Scientist: The target is a bacterial PIN domain-containing protein, with this sequence: MKSKSQRIILDTNLWISFLISKNYAQLDEIIFERKCTLIFSEELLNEFLEVIKRPKLRRFFSQEDTENLIETIEEYAEFIDVSSNVEICRDEKDNFLLSLSKDSNADFLLTGDQDLLVLEKFEKTNILKISQFLATQ

The starting minibinder is: QKRFRFYDRFKTLRERIAAVRELIEELREEIIETGDPGDETLYGLLLEGLESLIIELAEEEEANQ

In silico complex, binder last:
Amino acid sequence: MKSKSQRIILDTNLWISFLISKNYAQLDEIIFERKCTLIFSEELLNEFLEVIKRPKLRRFFSQEDTENLIETIEEYAEFIDVSSNVEICRDEKDNFLLSLSKDSNADFLLTGDQDLLVLEKFEKTNILKISQFLATQ
Amino acid sequence: QKRFRFYDRFKTLRERIAAVRELIEELREEIIETGDPGDETLYGLLLEGLESLIIELAEEEEANQ
């Protein structure tokens, strides 16, 4: 018998909101209860690291927090080399998430971004809010 | 039981809520000035997170009575 975990992308702003509001229950459910595979890439991790260093976010994230988070991501995430160059959204960051979705065979892209949400699905990837994803199970 | 480990820079929920409110206002001002779609998305997500924090604070204060 084989188990197939769902392959999930969380966009950068969703990660930031979880960490700032301490809504770890949703992350714990996705990773530890549902045993989903988190999908990352070096570009996505670098975007996250750049954002949390911005002055307005700095007071929420120490150097220790950043190091611990990176270690956790490396332990639980699958890192994908992205080669596709999707160009259907106005925002390059949204296009990158779609490229990552394609190259990683992601089952879900979880986001609060309306420009992505209106697509509903991109190739094999369902695009929805995390609250919608958690309600389906 | 495994959980995400994260160092908490705030000692109380009230301090965290105050910091989140300040961030929300800063994002609101930047959205007005720049219209950055990423800031709009984060702003909406943080409003949801703030609501959850406020509920948690009310529960904590009730439990301490």

Colleague: Every structure and binding effect we discuss is a computational prediction, not a measurement.

Scientist: The first round is L46I. Is it an improvement over the starting binder?

Colleague: No, it's a predicted step backward. In the binder's second helix, L46 rests against target S17 and I20. Isoleucine meets target I16 instead, and the binder shifts, gaining some contacts but losing others, including binder V20 against target F60. Branching so near the backbone may fit this spot poorly.

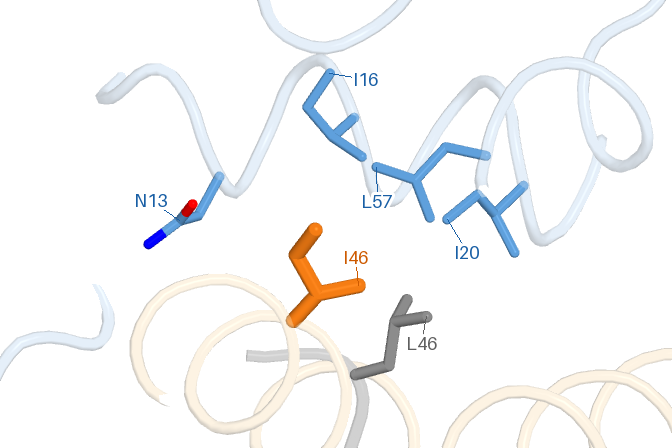
L46I near target I16 and I20, with the old binder laid onto the new pose, the old side chain gray, the new one orange and target residues blue. Throughout, dashed lines are the polar contacts of just the one model drawn; the text goes by what most predictions agree on, which may be fewer bonds.

Scientist: Which direction does binding move with F4M?

Colleague: Nowhere; the prediction stays flat. F4, in the binder's opening loop, nestles among target W15, L27, I31, F32, L69 and T72. Methionine keeps I31, F32 and T72, plus the backbone hydrogen bond to target D28. A flexible hydrophobic side chain apparently fills enough of the site.

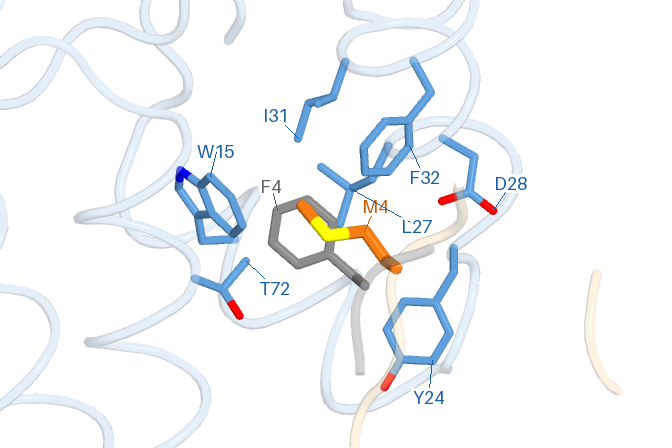
F4M among target W15, I31, F32 and T72.

Scientist: Does D8E improve binding?

Colleague: No, it's roughly neutral in the model. Either acid at this loop position forms a salt bridge with target K22. The longer glutamate also lies against that lysine, to no evident benefit.

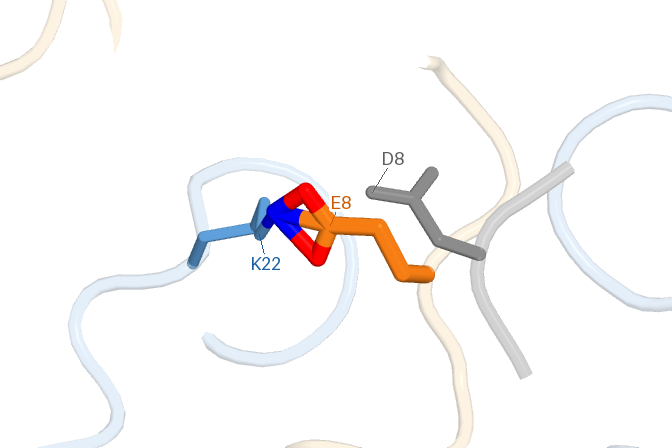
D8E beside target K22.

Scientist: L45M: keep or toss?

Colleague: Toss; predicted binding worsens. L45, in the second helix, fits against target N13, L14 and S17. The methionine variant can't be placed reliably, so its contacts are unknown. Leucine's compact, branched shape may matter here.

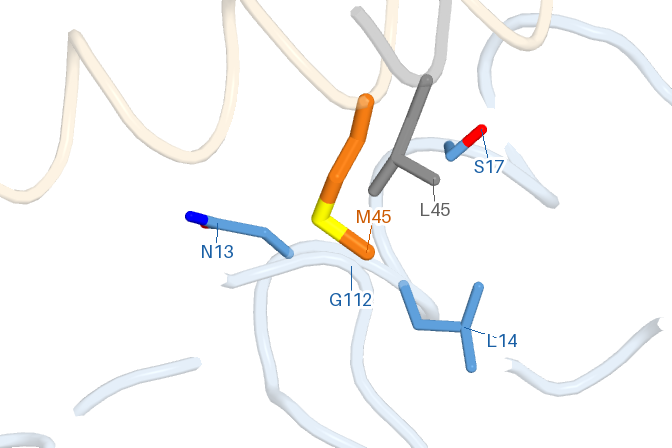
L45M near target N13, L14 and S17.

Scientist: How would you summarise K2T?

Colleague: Unaltered binding, as computed. Loop residue K2 leans on target F32, while threonine only grazes F32 and nearby Y76. Binder F4 also loses its backbone hydrogen bond to target D28, but the interface seems to tolerate both changes.

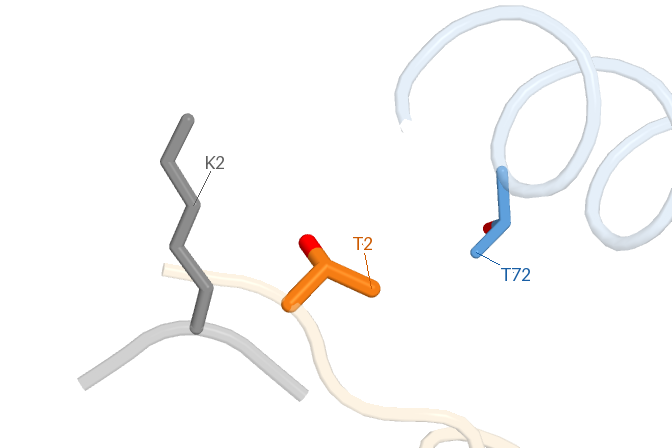
K2T near target T72, with the old binder laid onto the new pose.

Scientist: Is E26Q an improvement over the running best?

Colleague: No, it's predicted to be on par. E26, in the first helix, contacts target K56 and forms a salt bridge with target R59. Glutamine gives up the bridge and just brushes K56. That charge pair probably contributes little by itself.

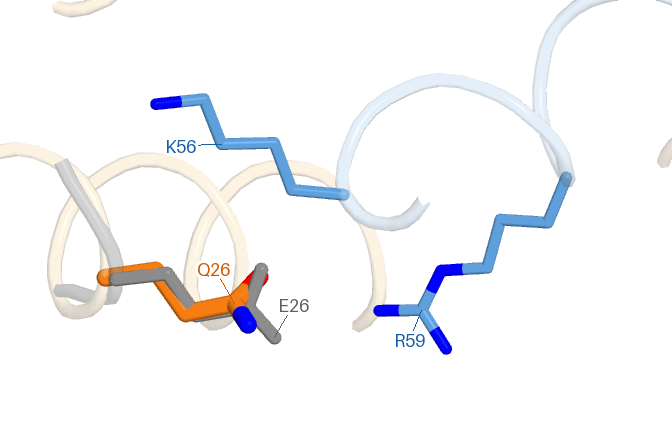
E26Q beside target K56 and R59.

Scientist: Which way does binding move with G38L?

Colleague: Downward, in the prediction. G38, early in the second helix, makes a backbone hydrogen bond to target N13. With leucine, no dependable binding arrangement emerges. A greasy side chain may be unwelcome in these polar surroundings.

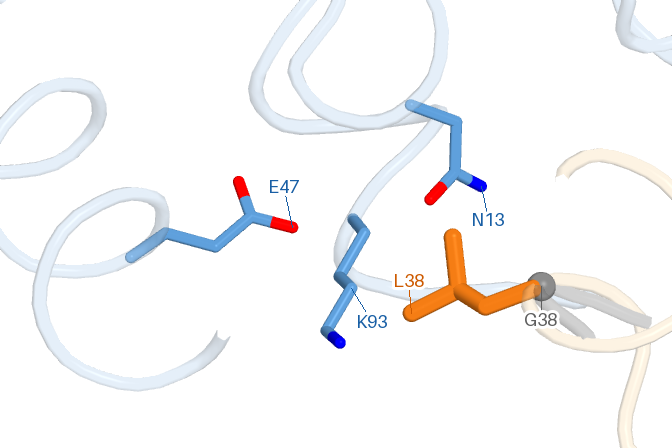
G38L laid onto the earlier design's pose, near target N13, E47 and K93.

Scientist: Does P37K improve binding?

Colleague: Yes, predicted binding improves, and this becomes the running best. The proline, at the start of the second helix, has no lasting contact with the target. Lysine reaches into an acidic cluster, forming salt bridges with target D91, D94, D113 and D115. Placing a positive charge among those clustered negative charges is the likely benefit. Binder L23 also gains contact with target I20.

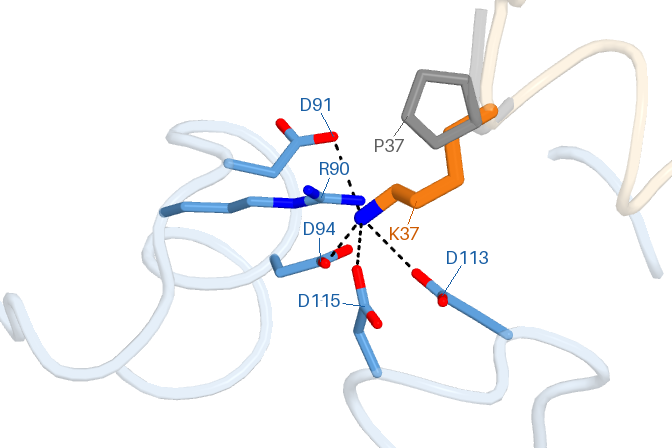
P37K among target D91, D94, D113 and D115.

Scientist: With K37 in place, do we keep or toss G38N?

Colleague: Either; modelled binding is unaffected, so glycine stays. Asparagine preserves the backbone hydrogen bond to target N13, and binder T41 picks up target D113. There seems to be room for a side chain, suggesting that leucine's trouble lies in its chemistry or shape.

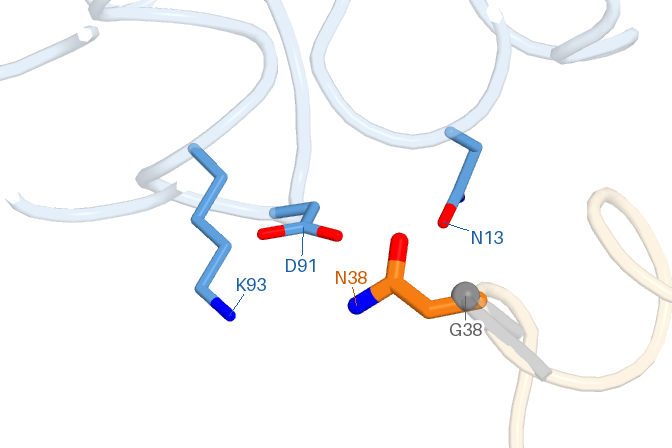
G38N near target N13, D91 and K93.

Scientist: Sum up the consequence of L45R.

Colleague: Greatly reduced binding is predicted. Leucine's fit against target N13, L14 and S17 gives way to a complex too uncertain to interpret. Burying a long, charged side chain there would plausibly cost more than the mismatch with methionine.

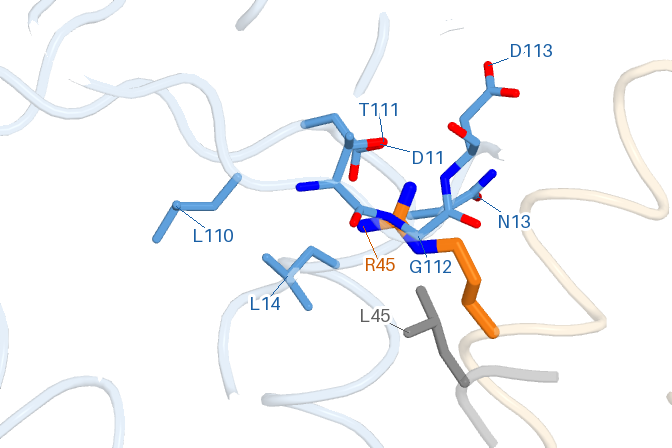
L45R laid onto the earlier design's pose, near target D11, N13, L14 and G112.

Scientist: Is the R3N variant better than the running best?

Colleague: No, the model makes it a step backward. In the running best, loop residue R3 only skims target D28 and F32, while asparagine settles against D28. The contacts don't explain the decline, though losing a positive charge near that acid could matter.

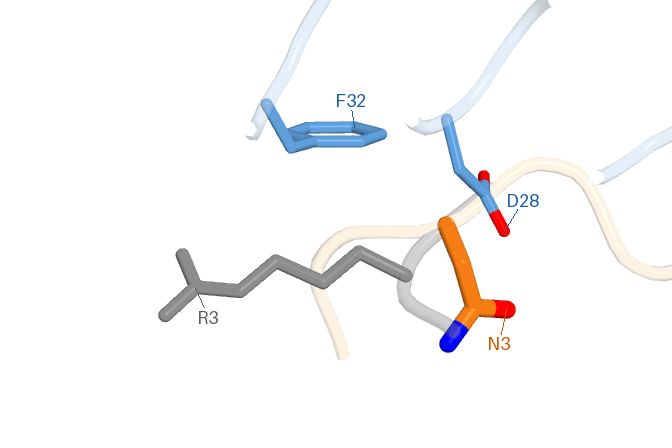
R3N beside target D28 and F32.

Scientist: Where does D8S take binding?

Colleague: Upward, by prediction, so S8 joins K37 in the running best. Serine gives up the salt bridge to target K22 and finds no regular partner. Meanwhile, binder F4 gains target F18, L19 and L69 while leaving L27, and binder R16 and L23 lose their contacts with target I20. Both aspartate and glutamate tie the loop to K22, so releasing it may let F4 seat better.

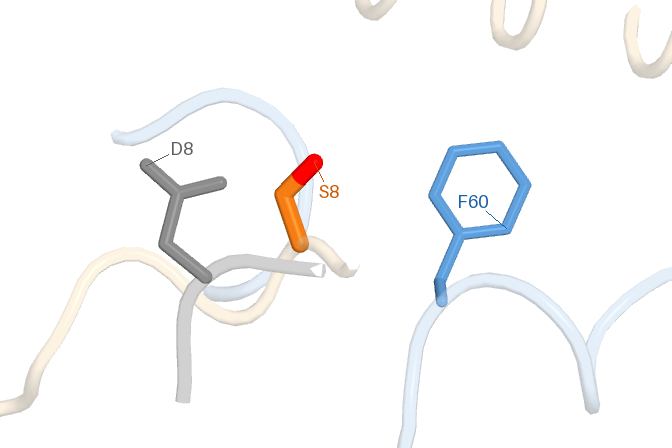
D8S near target F60, with the old binder laid onto the new pose.

Scientist: Does the R16Y substitution help binding?

Colleague: No, its computed effect is roughly neutral. R16, in the first helix, has no consistent target contact at this stage. Tyrosine hydrogen-bonds to the backbone of target I20 and lies against I20, K22 and F60. Other contacts appear elsewhere, while binder F4 loses target F18. A busier interface needn't be a better one, and arginine stays.

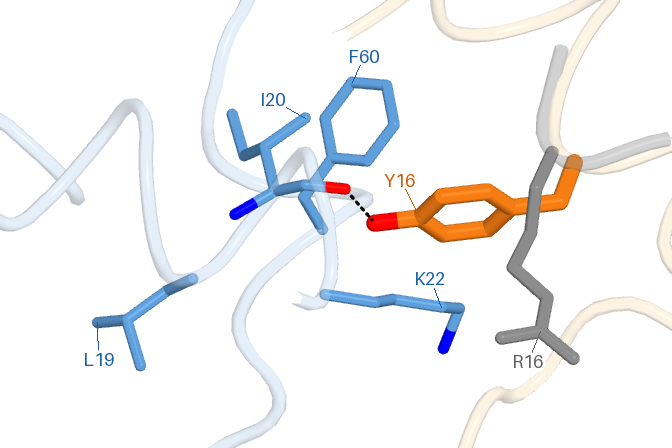
R16Y beside target I20, K22 and F60.

Scientist: K2S: keep or toss, binding-wise?

Colleague: Toss; binding is expected to worsen. Lysine's contact with target F32 disappears, and serine offers no replacement. Binder F4 trades target F18 for L27 and loses its backbone hydrogen bond to target D28. Threonine loses that bond too without harm, so the difference may be its extra methyl group and faint contact with F32, although that round uses an earlier design.

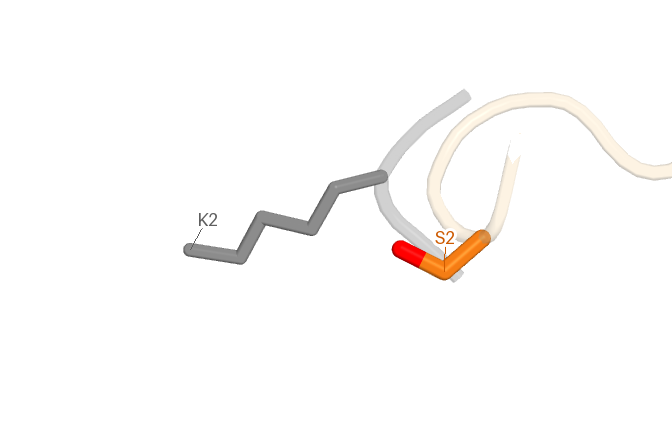
K2S with the old binder laid onto the new pose and no target residue close enough to draw.

Scientist: What's the binding consequence of F6Q?

Colleague: Sharply reduced binding, in the model. Loop residue F6 makes only glancing contact with target L19 here, and glutamine does the same with target Y24. That hardly explains so large a drop. But binder F4 also loses target F18 and L19 while regaining L27, so the F6 ring may help organise the loop over this hydrophobic surface.

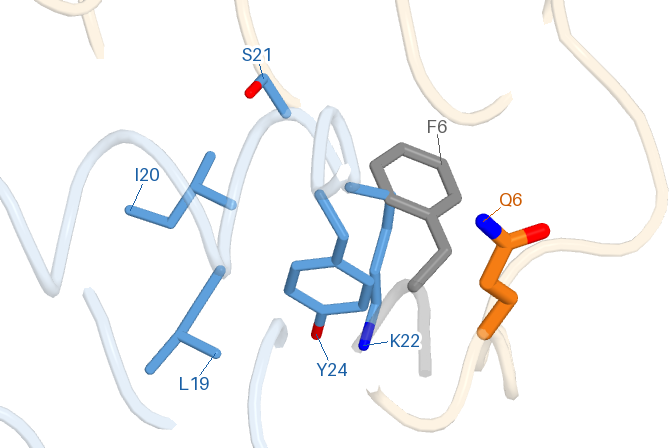
F6Q near target L19, K22 and Y24.

Scientist: Is G38D an improvement over the running best?

Colleague: No, the prediction puts it on par. The backbone hydrogen bond to target N13 survives. Aspartate adds a salt bridge with target K93 but sits near target D91, so attraction and repulsion may cancel. Glycine stays.

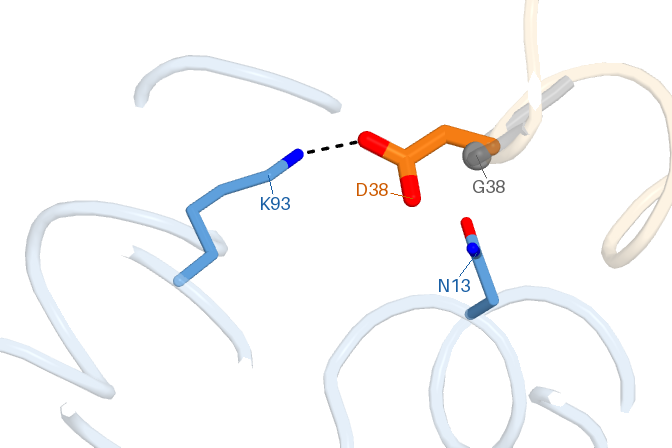
G38D beside target N13 and K93.

Scientist: Which direction does binding move with V20F?

Colleague: Downward, as modelled. V20, in the first helix, touches target F60. Phenylalanine reaches target I20 and S21 as well, but binder L53 loses target S21 and binder F4 loses target F32. Despite new contacts for binder K2 and R3, the bulky ring seems to unsettle packing elsewhere.

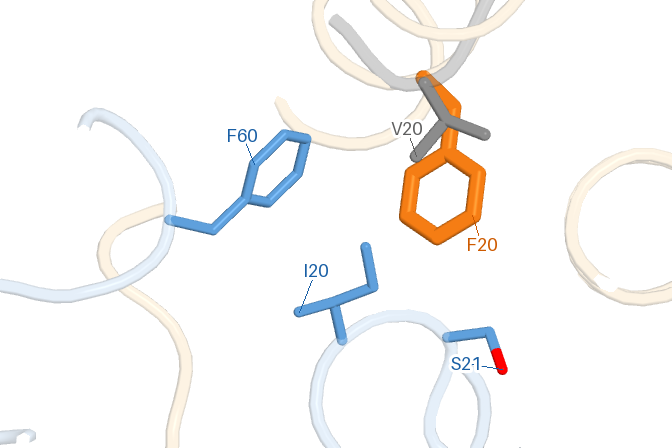
V20F near target I20, S21 and F60.

Scientist: Does Y7P improve binding?

Colleague: Yes, it's a predicted gain, and the substitution is kept. Tyrosine in this loop lies against target D65 and L69, whereas proline meets target I20 and F60. Binder K37 also gains packing against target D113, and binder L42 against target S17. Proline restricts the backbone, which may hold the loop in a shape that suits this hydrophobic patch.

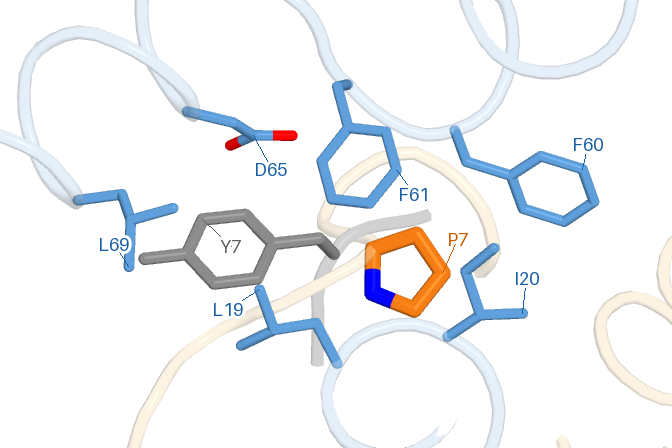
Y7P among target I20, F60, D65 and L69.

Scientist: Which design is best overall?

Colleague: The one carrying P37K, D8S and Y7P. It is predicted to bind far better than the start, with a confidently modelled interface. Its sequence is: QKRFRFPSRFKTLRERIAAVRELIEELREEIIETGDKGDETLYGLLLEGLESLIIELAEEEEANQ

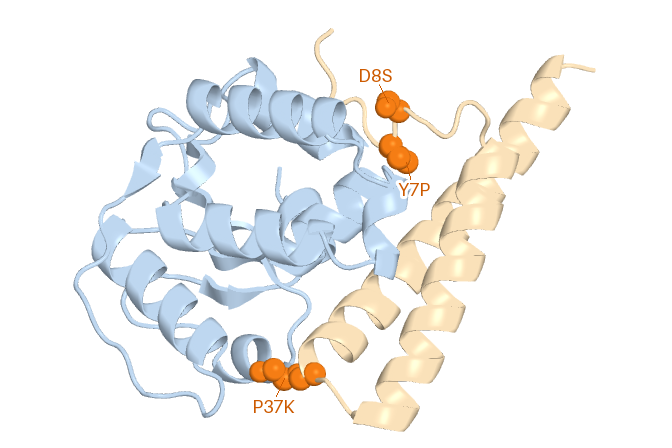
The whole final complex, with the target pale blue, the binder pale orange and the side chains that differ from the start as orange spheres.

Scientist: So what does this target want from a binder?

Colleague: The predictions favor a hydrophobic opening loop. Binder F4 fills the site around target W15, F18, I31 and F32, and methionine is tolerated there in the starting design. In the final complex, binder F6 covers target L19, F61 and L69. Proline is favored at binder position 7, and serine over an acid at 8, where it ends up hydrogen-bonding to target D65. Binder K2 and R3 are worth retaining.

On the helices, they favor a positive charge at binder position 37 for the target's aspartate cluster, and leucines at 45 and 46 against the target helix bearing N13, S17 and I20. Binder position 38 keeps its backbone hydrogen bond as glycine, asparagine or aspartate. Binder L23 and L42 add hydrophobic packing and E30 pairs with target K56, though no round tests them.

The predictions argue most strongly against arginine at binder position 45 and glutamine at 6. They also disfavor serine at 2, asparagine at 3, a bulky ring at 20 and leucine at 38. Even the conservative L45M and L46I lose ground, so at those positions the predictions favor leucine's particular shape as well as its hydrophobicity.